Client: The target is the Death-on-curing protein from Eubacteriales: MKRISVEQVIKLHDKLVGATGGHTGVRDFKLLESALNNAYATFDGRDLYEALEAKCANICFCMVYNHPFIDGNKRIGLYVMLILLEYNEMKLDFSQDDLVDLGLGIANGTYKQDYIQKWIIDHKV

The starting nanobody, numbered sequentially along its chain, is: QVQLVESGGGSVQAGGSLRLSCAASGSFFVILRMGWYRQAPGKQRELVAAITISGSADYADFVKGRFTISRDNAKNTVYLQMNSLKPEDTAVYYCKAFSLILGPEPSADDYWGQGTQVTVSS

Here is the predicted structure of the unmutated complex.
């Protein structure tokens, strides 16, 4: 699976915050590394998250849960997930309303990792 | 928020080649997919080729290996190399990009260029 580096995520976050006027910066670098690497964890020599959808949903969820940036953790989590899916050849088709609904449910805690994974599956081309 | 500008169109004899370019510009965006569509007079707009952020390409069946799509992510530019051109390739060629818009709320949308004319003479 093609991955996204910590450096690439920080650059993306800088662009996102530049567009919105929020605070740049990593609040906790270790938690950022953890959010990006947890998806590749193994247990008894098996991947904890086997499917690409499961890995990408986990990254999105952990970015929100770990709160590694000062601002914009929910948005960066969502965008990193979408970019990583496309980078790994999973085409999604979704409306603006679909994307807004997903973002709101993640932000208010209604949508957990399992829901995010289902959302990805439901919007595959 | 994303503007697409096509270039490289023109007139060519059958069997010739053209290279189309489409440059995306704007503020605070990430292009997930780019591609080319074409529309001949009296016909529906149809997909020619598309390329993802990773460089994976899809081609319409009528391309039959004659066209090659490529992408320069650093320049937000997509290219269509068209070889062995036929009169039936005569059309307006449109660039399309599916893009994330980095803003206060999550946003994604399709953007279209104005089109560039390709004319292939017998």
């Amino acid at each position: 699976m093609k991955r996204i580096s910590v450096e690439q995520v920080i650059k993306l976050h800088d662009k996102l915050v530049g567009a919105t006027g929020g605070h740049t910066g990593v609040r906790d670098f270790k938690l950022l590394e953890s959010a990006l690497n947890n998806a590749y964890a193994t247990f008894d020599g098996r991947d904890l998250y086997e499917a690409l959808e499961a890995k990408c949903a986990n990254i999105c969820f952990c970015m929100v849960y770990n709160h590694p940036f000062i601002d914009g953790n929910k948005r960066i989590g969502l965008y990193v997930m979408l970019i990583l899916l496309e980078y790994n050849e999973m085409k999604l088709d979704f409306s603006q309303d679909d994307l807004v609904d997903l973002g709101l449910g993640i932000a208010n805690g209604t949508y957990k990792q399992d829901y995010i994974q289902k959302w990805i599956i439901d919007h595959k081309v | 928020q994303v503007q697409l500008v096509e270039s490289g169109g023109g007139s060519v004899q059958a069997g010739g080649s053209l290279r189309l370019s489409c440059a995306a510009s704007g503020s605070f965006f990430v292009i997930l997919r780019m591609g080319w569509y074409r529309q001949a007079p009296g016909k529906q707009r149809e997909l020619v080729a598309a390329i993802t952020i990773s460089g994976s390409a899809d081609y319409a069946d009528f391309v039959k290996g004659r066209f090659t799509i490529s992408r320069d992510n650093a320049k937000n530019t997509v290219y269509l190399q068209m070889n062995s051109l036929k009169p039936e390739d005569t059309a307006v060629y449109y660039c399309k990009a599916f893009s994330l818009i980095l803003g206060p709320e999550p946003s994604a949308d399709d953007y279209w260029g104005q089109g560039t004319q390709v004319t292939v003479s017998s």

Consultant: Every structure and binding outcome here is a computed prediction, not a measurement.

Client: What happens with S54G and S107A together?

Consultant: The pair is predicted to improve binding and becomes the baseline. In CDR2, Ser54 touches target Tyr87 and hydrogen-bonds to Glu89, whereas Gly54 bonds to target Lys2 through its backbone. In CDR3, Ala107 gives up serine's hydrogen bond to target Gln96 but keeps the backbone bond to Tyr79. Neither mutation can be credited alone.

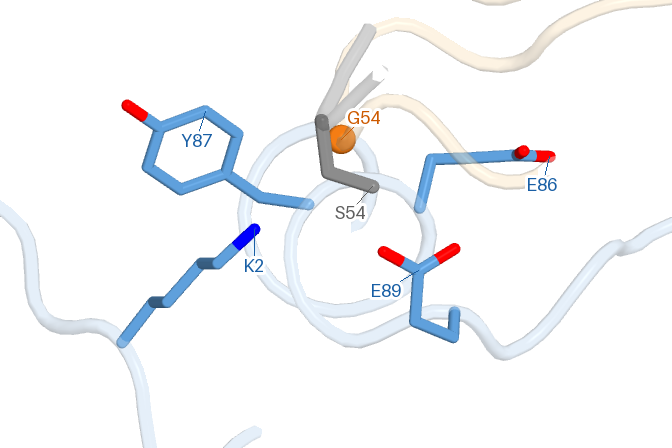
S54G near target Lys2, Tyr87 and Glu89, with the old side chain gray, the new one orange and target residues blue. Here and below, any dashes link polar atoms that lie close in one sampled model; the description keeps to bonds found in a majority of the models.

Client: And L102Y, in CDR3?

Consultant: Predicted binding is far weaker. Leu102 nestles among target Leu12, Lys15, Leu16 and Tyr79, while the tyrosine mutant has no reliable placement. This largely greasy pocket may be too tight for an aromatic ring.

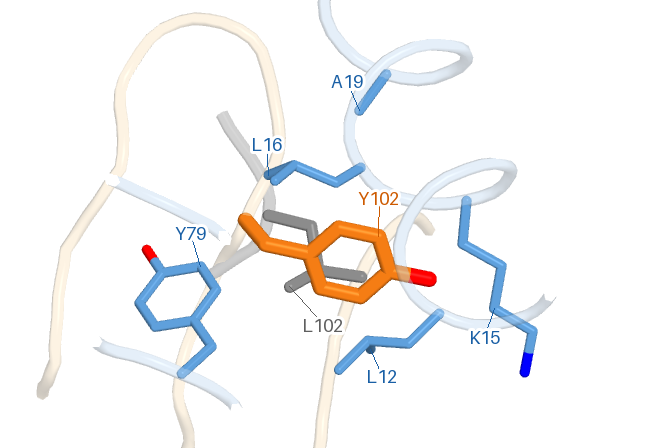
L102Y laid onto the baseline's pose, near target Leu12, Lys15, Leu16 and Tyr79.

Client: What about L100Y, in the same loop?

Consultant: It ranks far lower. Leu100 fits against target Tyr79, Leu82 and Ile83, and with tyrosine the model cannot settle on a complex. That helical surface seems to need leucine's particular shape.

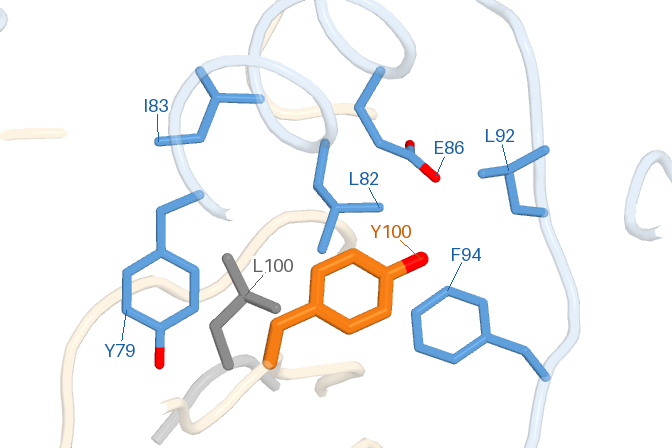
L100Y beside target Tyr79, Leu82 and Ile83.

Client: How does F98D fare?

Consultant: The calculation strongly disfavors it. Phe98 in CDR3 rests against target Phe94, and the mutant's position is uncertain. Aspartate would replace a contact between aromatic rings with a charge that is probably costly to bury.

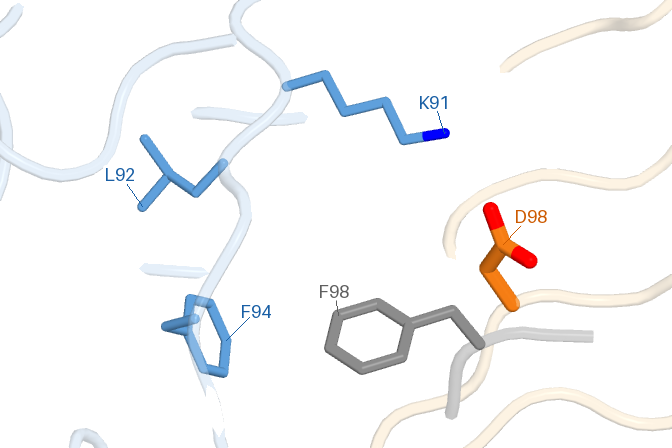
F98D near target Lys91, Leu92 and Phe94.

Client: What does A108N do?

Consultant: It is predicted to impair binding. Ala108 in CDR3 touches target Phe94 and makes a backbone hydrogen bond to Gln96. Asparagine keeps both, reaches target Leu99 and bonds to the Phe94 backbone, while binder Phe28 loses touch with target Gly18. The contacts don't clearly explain the drop, though a polar amide may sit poorly in these greasy surroundings.

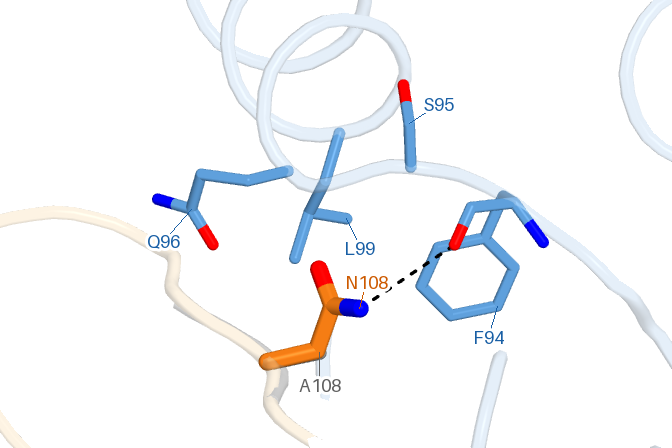
A108N among target Phe94, Ser95, Gln96 and Leu99.

Client: Suppose L100I and L102F are combined?

Consultant: Predicted binding falls sharply, and no dependable complex emerges. Both residues stay hydrophobic, but isoleucine branches closer to the backbone against target Tyr79, Leu82 and Ile83, and phenylalanine brings a ring to target Leu12 and Leu16. Either change of shape could be responsible.

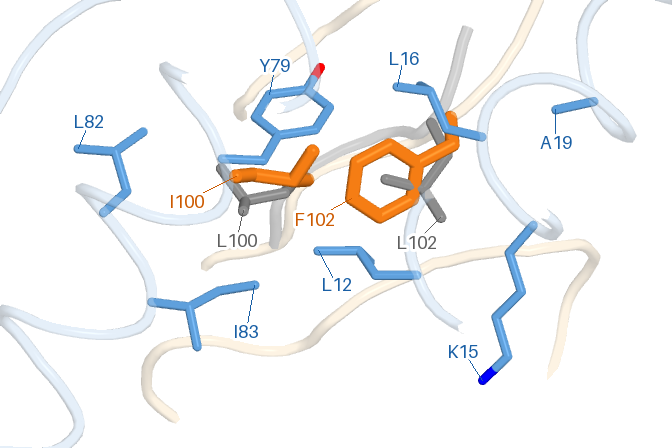
L100I and L102F laid onto the baseline's pose, near target Leu12, Leu16, Tyr79, Leu82 and Ile83.

Client: What comes of D109Y?

Consultant: This mutant ranks higher and becomes the baseline. Asp109 in CDR3 has no lasting contact with the target, whereas tyrosine lies against target Gln96. Its broad ring probably extends the interface where the short acid contributes little.

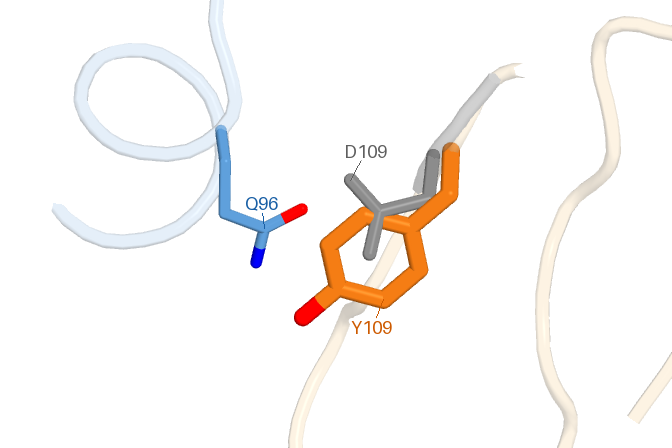
D109Y next to target Gln96.

Client: And T52I, in CDR2?

Consultant: The ranking is about the same, so the baseline keeps threonine. Thr52 touches target Lys91, while isoleucine touches Glu89 instead, and binder Ser56 gains a hydrogen bond to that glutamate. It looks like an even trade on a charged surface.

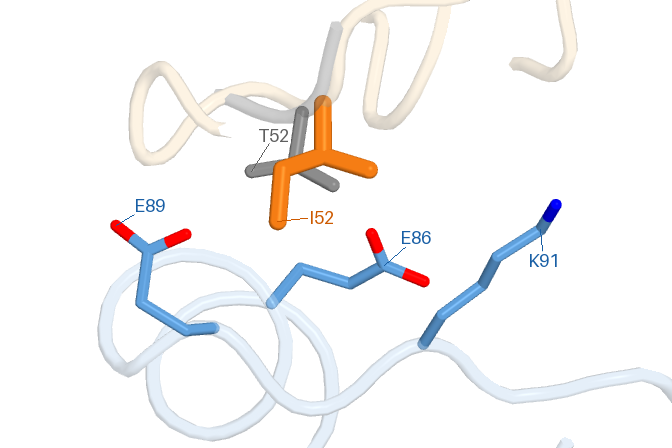
T52I near target Glu86, Glu89 and Lys91.

Client: How about P106I, in CDR3?

Consultant: It is predicted to be helpful and is carried forward. Pro106 contacts target Leu78 and Leu99, with a backbone hydrogen bond to Gln96. Isoleucine retains all that and also reaches target Arg75 and Tyr79, while binder Leu32 picks up target Leu82. A longer nonpolar side chain likely fills this hollow more completely.

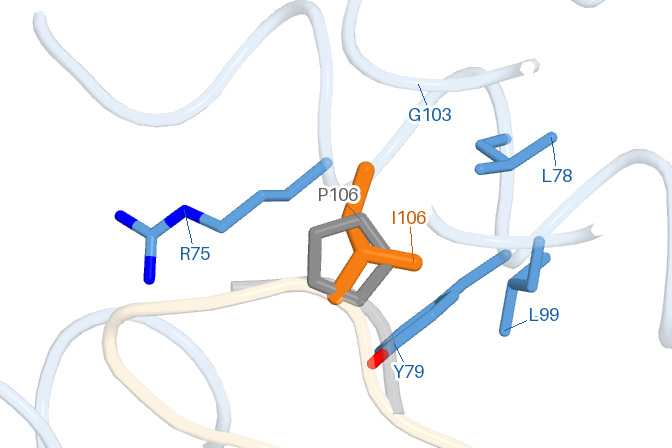
P106I among target Arg75, Leu78, Tyr79 and Leu99.

Client: What is the result of I53P with A108S?

Consultant: The pair ranks much lower, without a trustworthy binding pose. In the baseline, Ile53 in CDR2 leans on target Glu86 and Tyr87, and Ala108 on target Phe94. Proline may distort CDR2, or serine's hydroxyl may be unwelcome beside Phe94, but this mutant cannot separate the two.

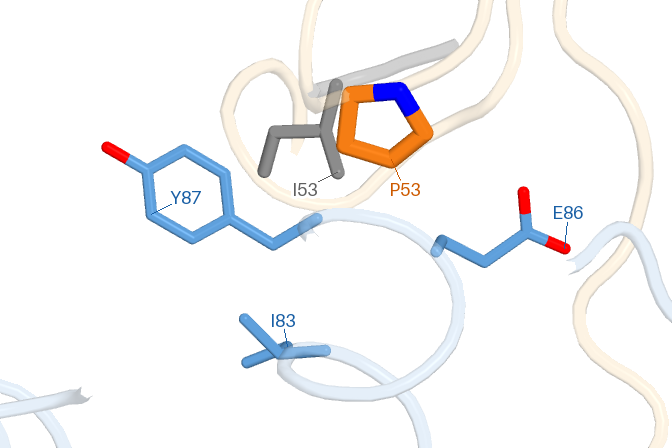
I53P laid onto the baseline's pose, near target Ile83, Glu86 and Tyr87.

Client: What does S56G do in CDR2?

Consultant: The calculation favors it, making it the new baseline. Ser56 rests against target Glu89, whereas Gly56 hydrogen-bonds to it through the backbone. Binder Thr52 now also touches and bonds to Glu89, although binder Leu32 loses target Leu82. Removing the side chain plausibly lets the loop close around the glutamate.

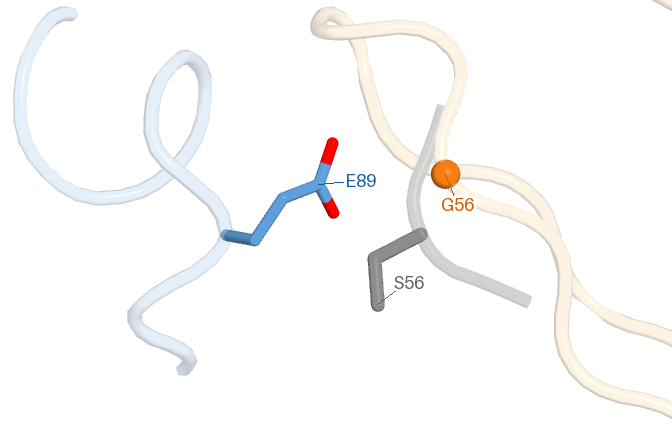
S56G beside target Glu89.

Client: And I106R?

Consultant: Predicted binding is weaker. Arginine still touches target Arg75, Leu78 and Leu99 and reaches Gly103, but it loses isoleucine's contact with Tyr79 and the backbone bond to Gln96. A positive charge probably suits neither the target's leucines nor its nearby Arg75.

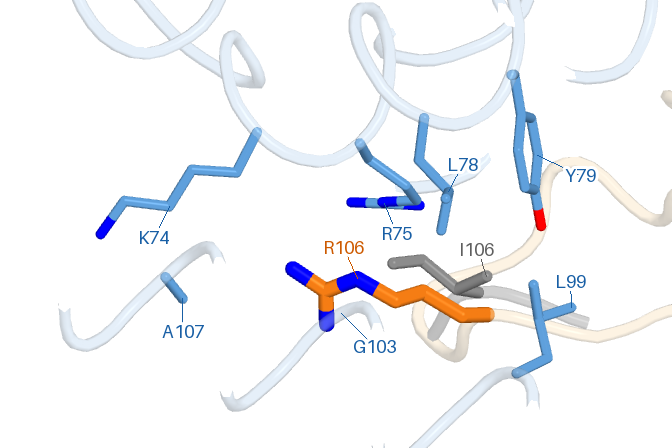
I106R near target Arg75, Leu78, Tyr79, Leu99 and Gly103.

Client: What about R33Y together with G56H?

Consultant: They are predicted to be very harmful, and the model finds no convincing arrangement. Arg33 in CDR1 forms a salt bridge with target Glu86, touches Lys91 and hydrogen-bonds to the Leu92 backbone. Tyrosine cannot supply that charge, and histidine could crowd Gly56's approach to target Glu89. This pair alone doesn't show which matters more.

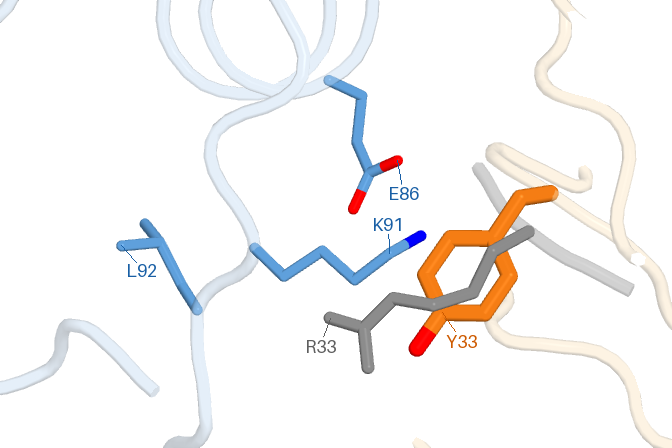
R33Y near target Glu86, Lys91 and Leu92.

Client: How does A107W compare?

Consultant: It ranks below the baseline. Tryptophan lies against target Gln96, but Ala107's backbone bond to target Tyr79 disappears, as does binder Tyr109's contact with Gln96. The bulky ring appears to displace useful interactions.

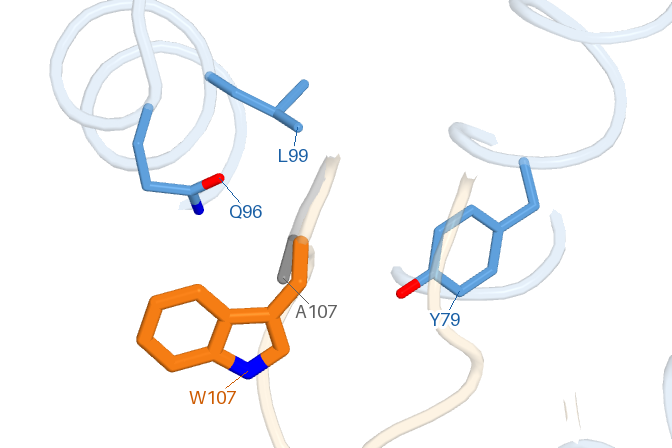
A107W near target Tyr79, Gln96 and Leu99.

Client: And E105D with I106F?

Consultant: Predicted binding is essentially unchanged, so the baseline stands. Either acid at binder position 105 only grazes target Tyr79. Phe106 keeps isoleucine's contacts with target Arg75, Leu78 and Leu99 and the backbone bond to Gln96, trading Tyr79 for Lys74 and Gly103. The hollow seems to accept a ring, though the mutations could offset each other.

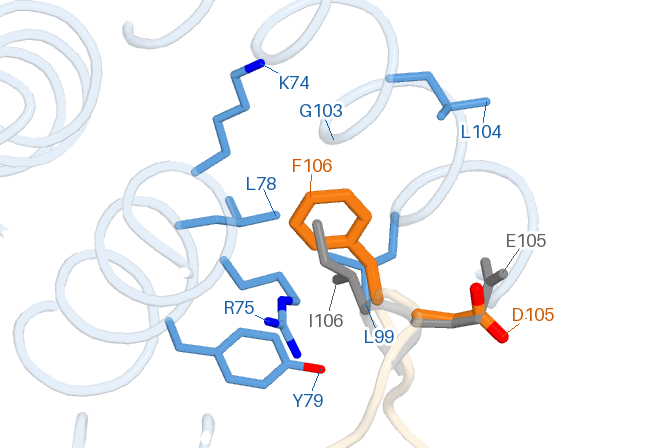
E105D and I106F near target Lys74, Arg75, Leu78, Tyr79, Leu99 and Gly103.

Client: What does R33Y do by itself?

Consultant: It is predicted to impair binding severely. Tyrosine still touches target Lys91 but loses the Glu86 salt bridge and the bond to the Leu92 backbone. Binder Thr52 and Gly56 lose their bonds to target Glu89, and binder Asp58 its salt bridge with Lys91. New bonds from binder Thr52 and Gly54 to the Glu86 backbone do not compensate, suggesting that arginine anchors this whole polar network.

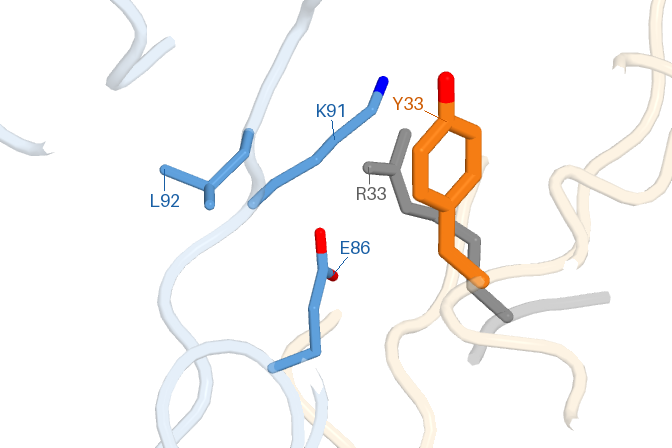
R33Y alone, beside target Glu86, Lys91 and Leu92.

Client: And L100V?

Consultant: The mutant is heavily disfavored, and its pose is unreliable. Valine is shorter and branches earlier, so it probably cannot match leucine's fit against target Tyr79, Leu82 and Ile83. With tyrosine also ranking far lower, this site appears selective for shape.

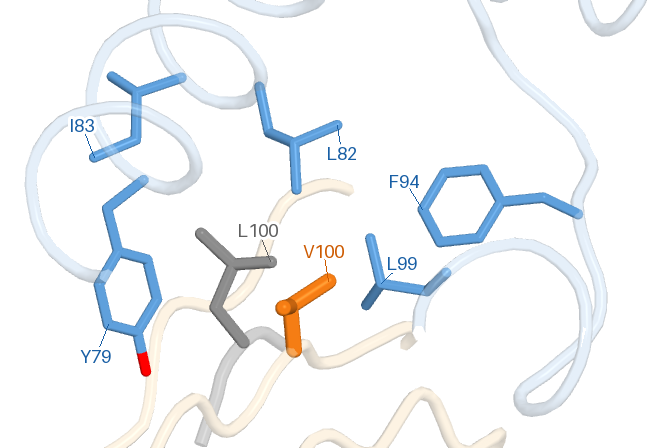
L100V near target Tyr79, Leu82 and Ile83.

Client: Which design ranks highest overall?

Consultant: The one carrying S54G, S56G, P106I, S107A and D109Y. It ranks far above the start, with a confidently predicted interface: QVQLVESGGGSVQAGGSLRLSCAASGSFFVILRMGWYRQAPGKQRELVAAITIGGGADYADFVKGRFTISRDNAKNTVYLQMNSLKPEDTAVYYCKAFSLILGPEIAAYDYWGQGTQVTVSS

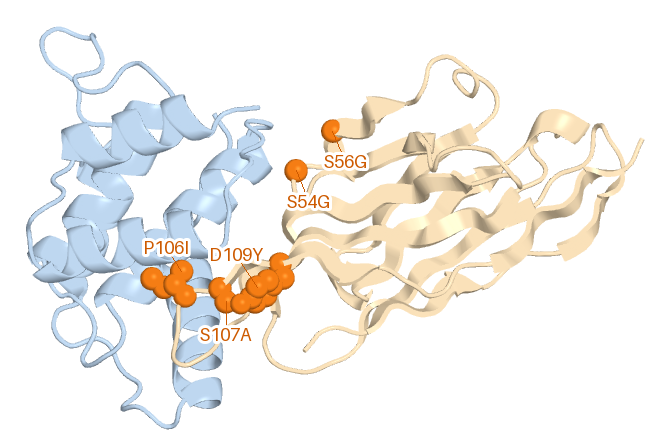
The final complex, with the target pale blue, the binder pale orange and side chains that differ from the start as orange spheres.

Client: So what does this target want from a binder?

Consultant: The predictions favor a closely fitted, hydrophobic CDR3: Phe98 against target Phe94, Leu100 against target Tyr79, Leu82 and Ile83, and Leu102 by target Leu12 and Leu16. Binder position 106 prefers a sizeable nonpolar side chain such as isoleucine, beside target Leu78 and Leu99. Small alanines suit binder positions 107 and 108, whose backbones bond to the target, and Tyr109 adds contact with target Gln96.

On the polar side, they favor binder Arg33 paired with target Glu86, and a compact CDR2 whose Gly56 backbone bonds to target Glu89. Gly54 belongs to that loop too, though its own contribution is not isolated.

They argue against replacing Arg33 with tyrosine, reshaping Leu100 or Leu102, putting charge at binder positions 98 or 106, and enlarging the alanines at 107 or 108.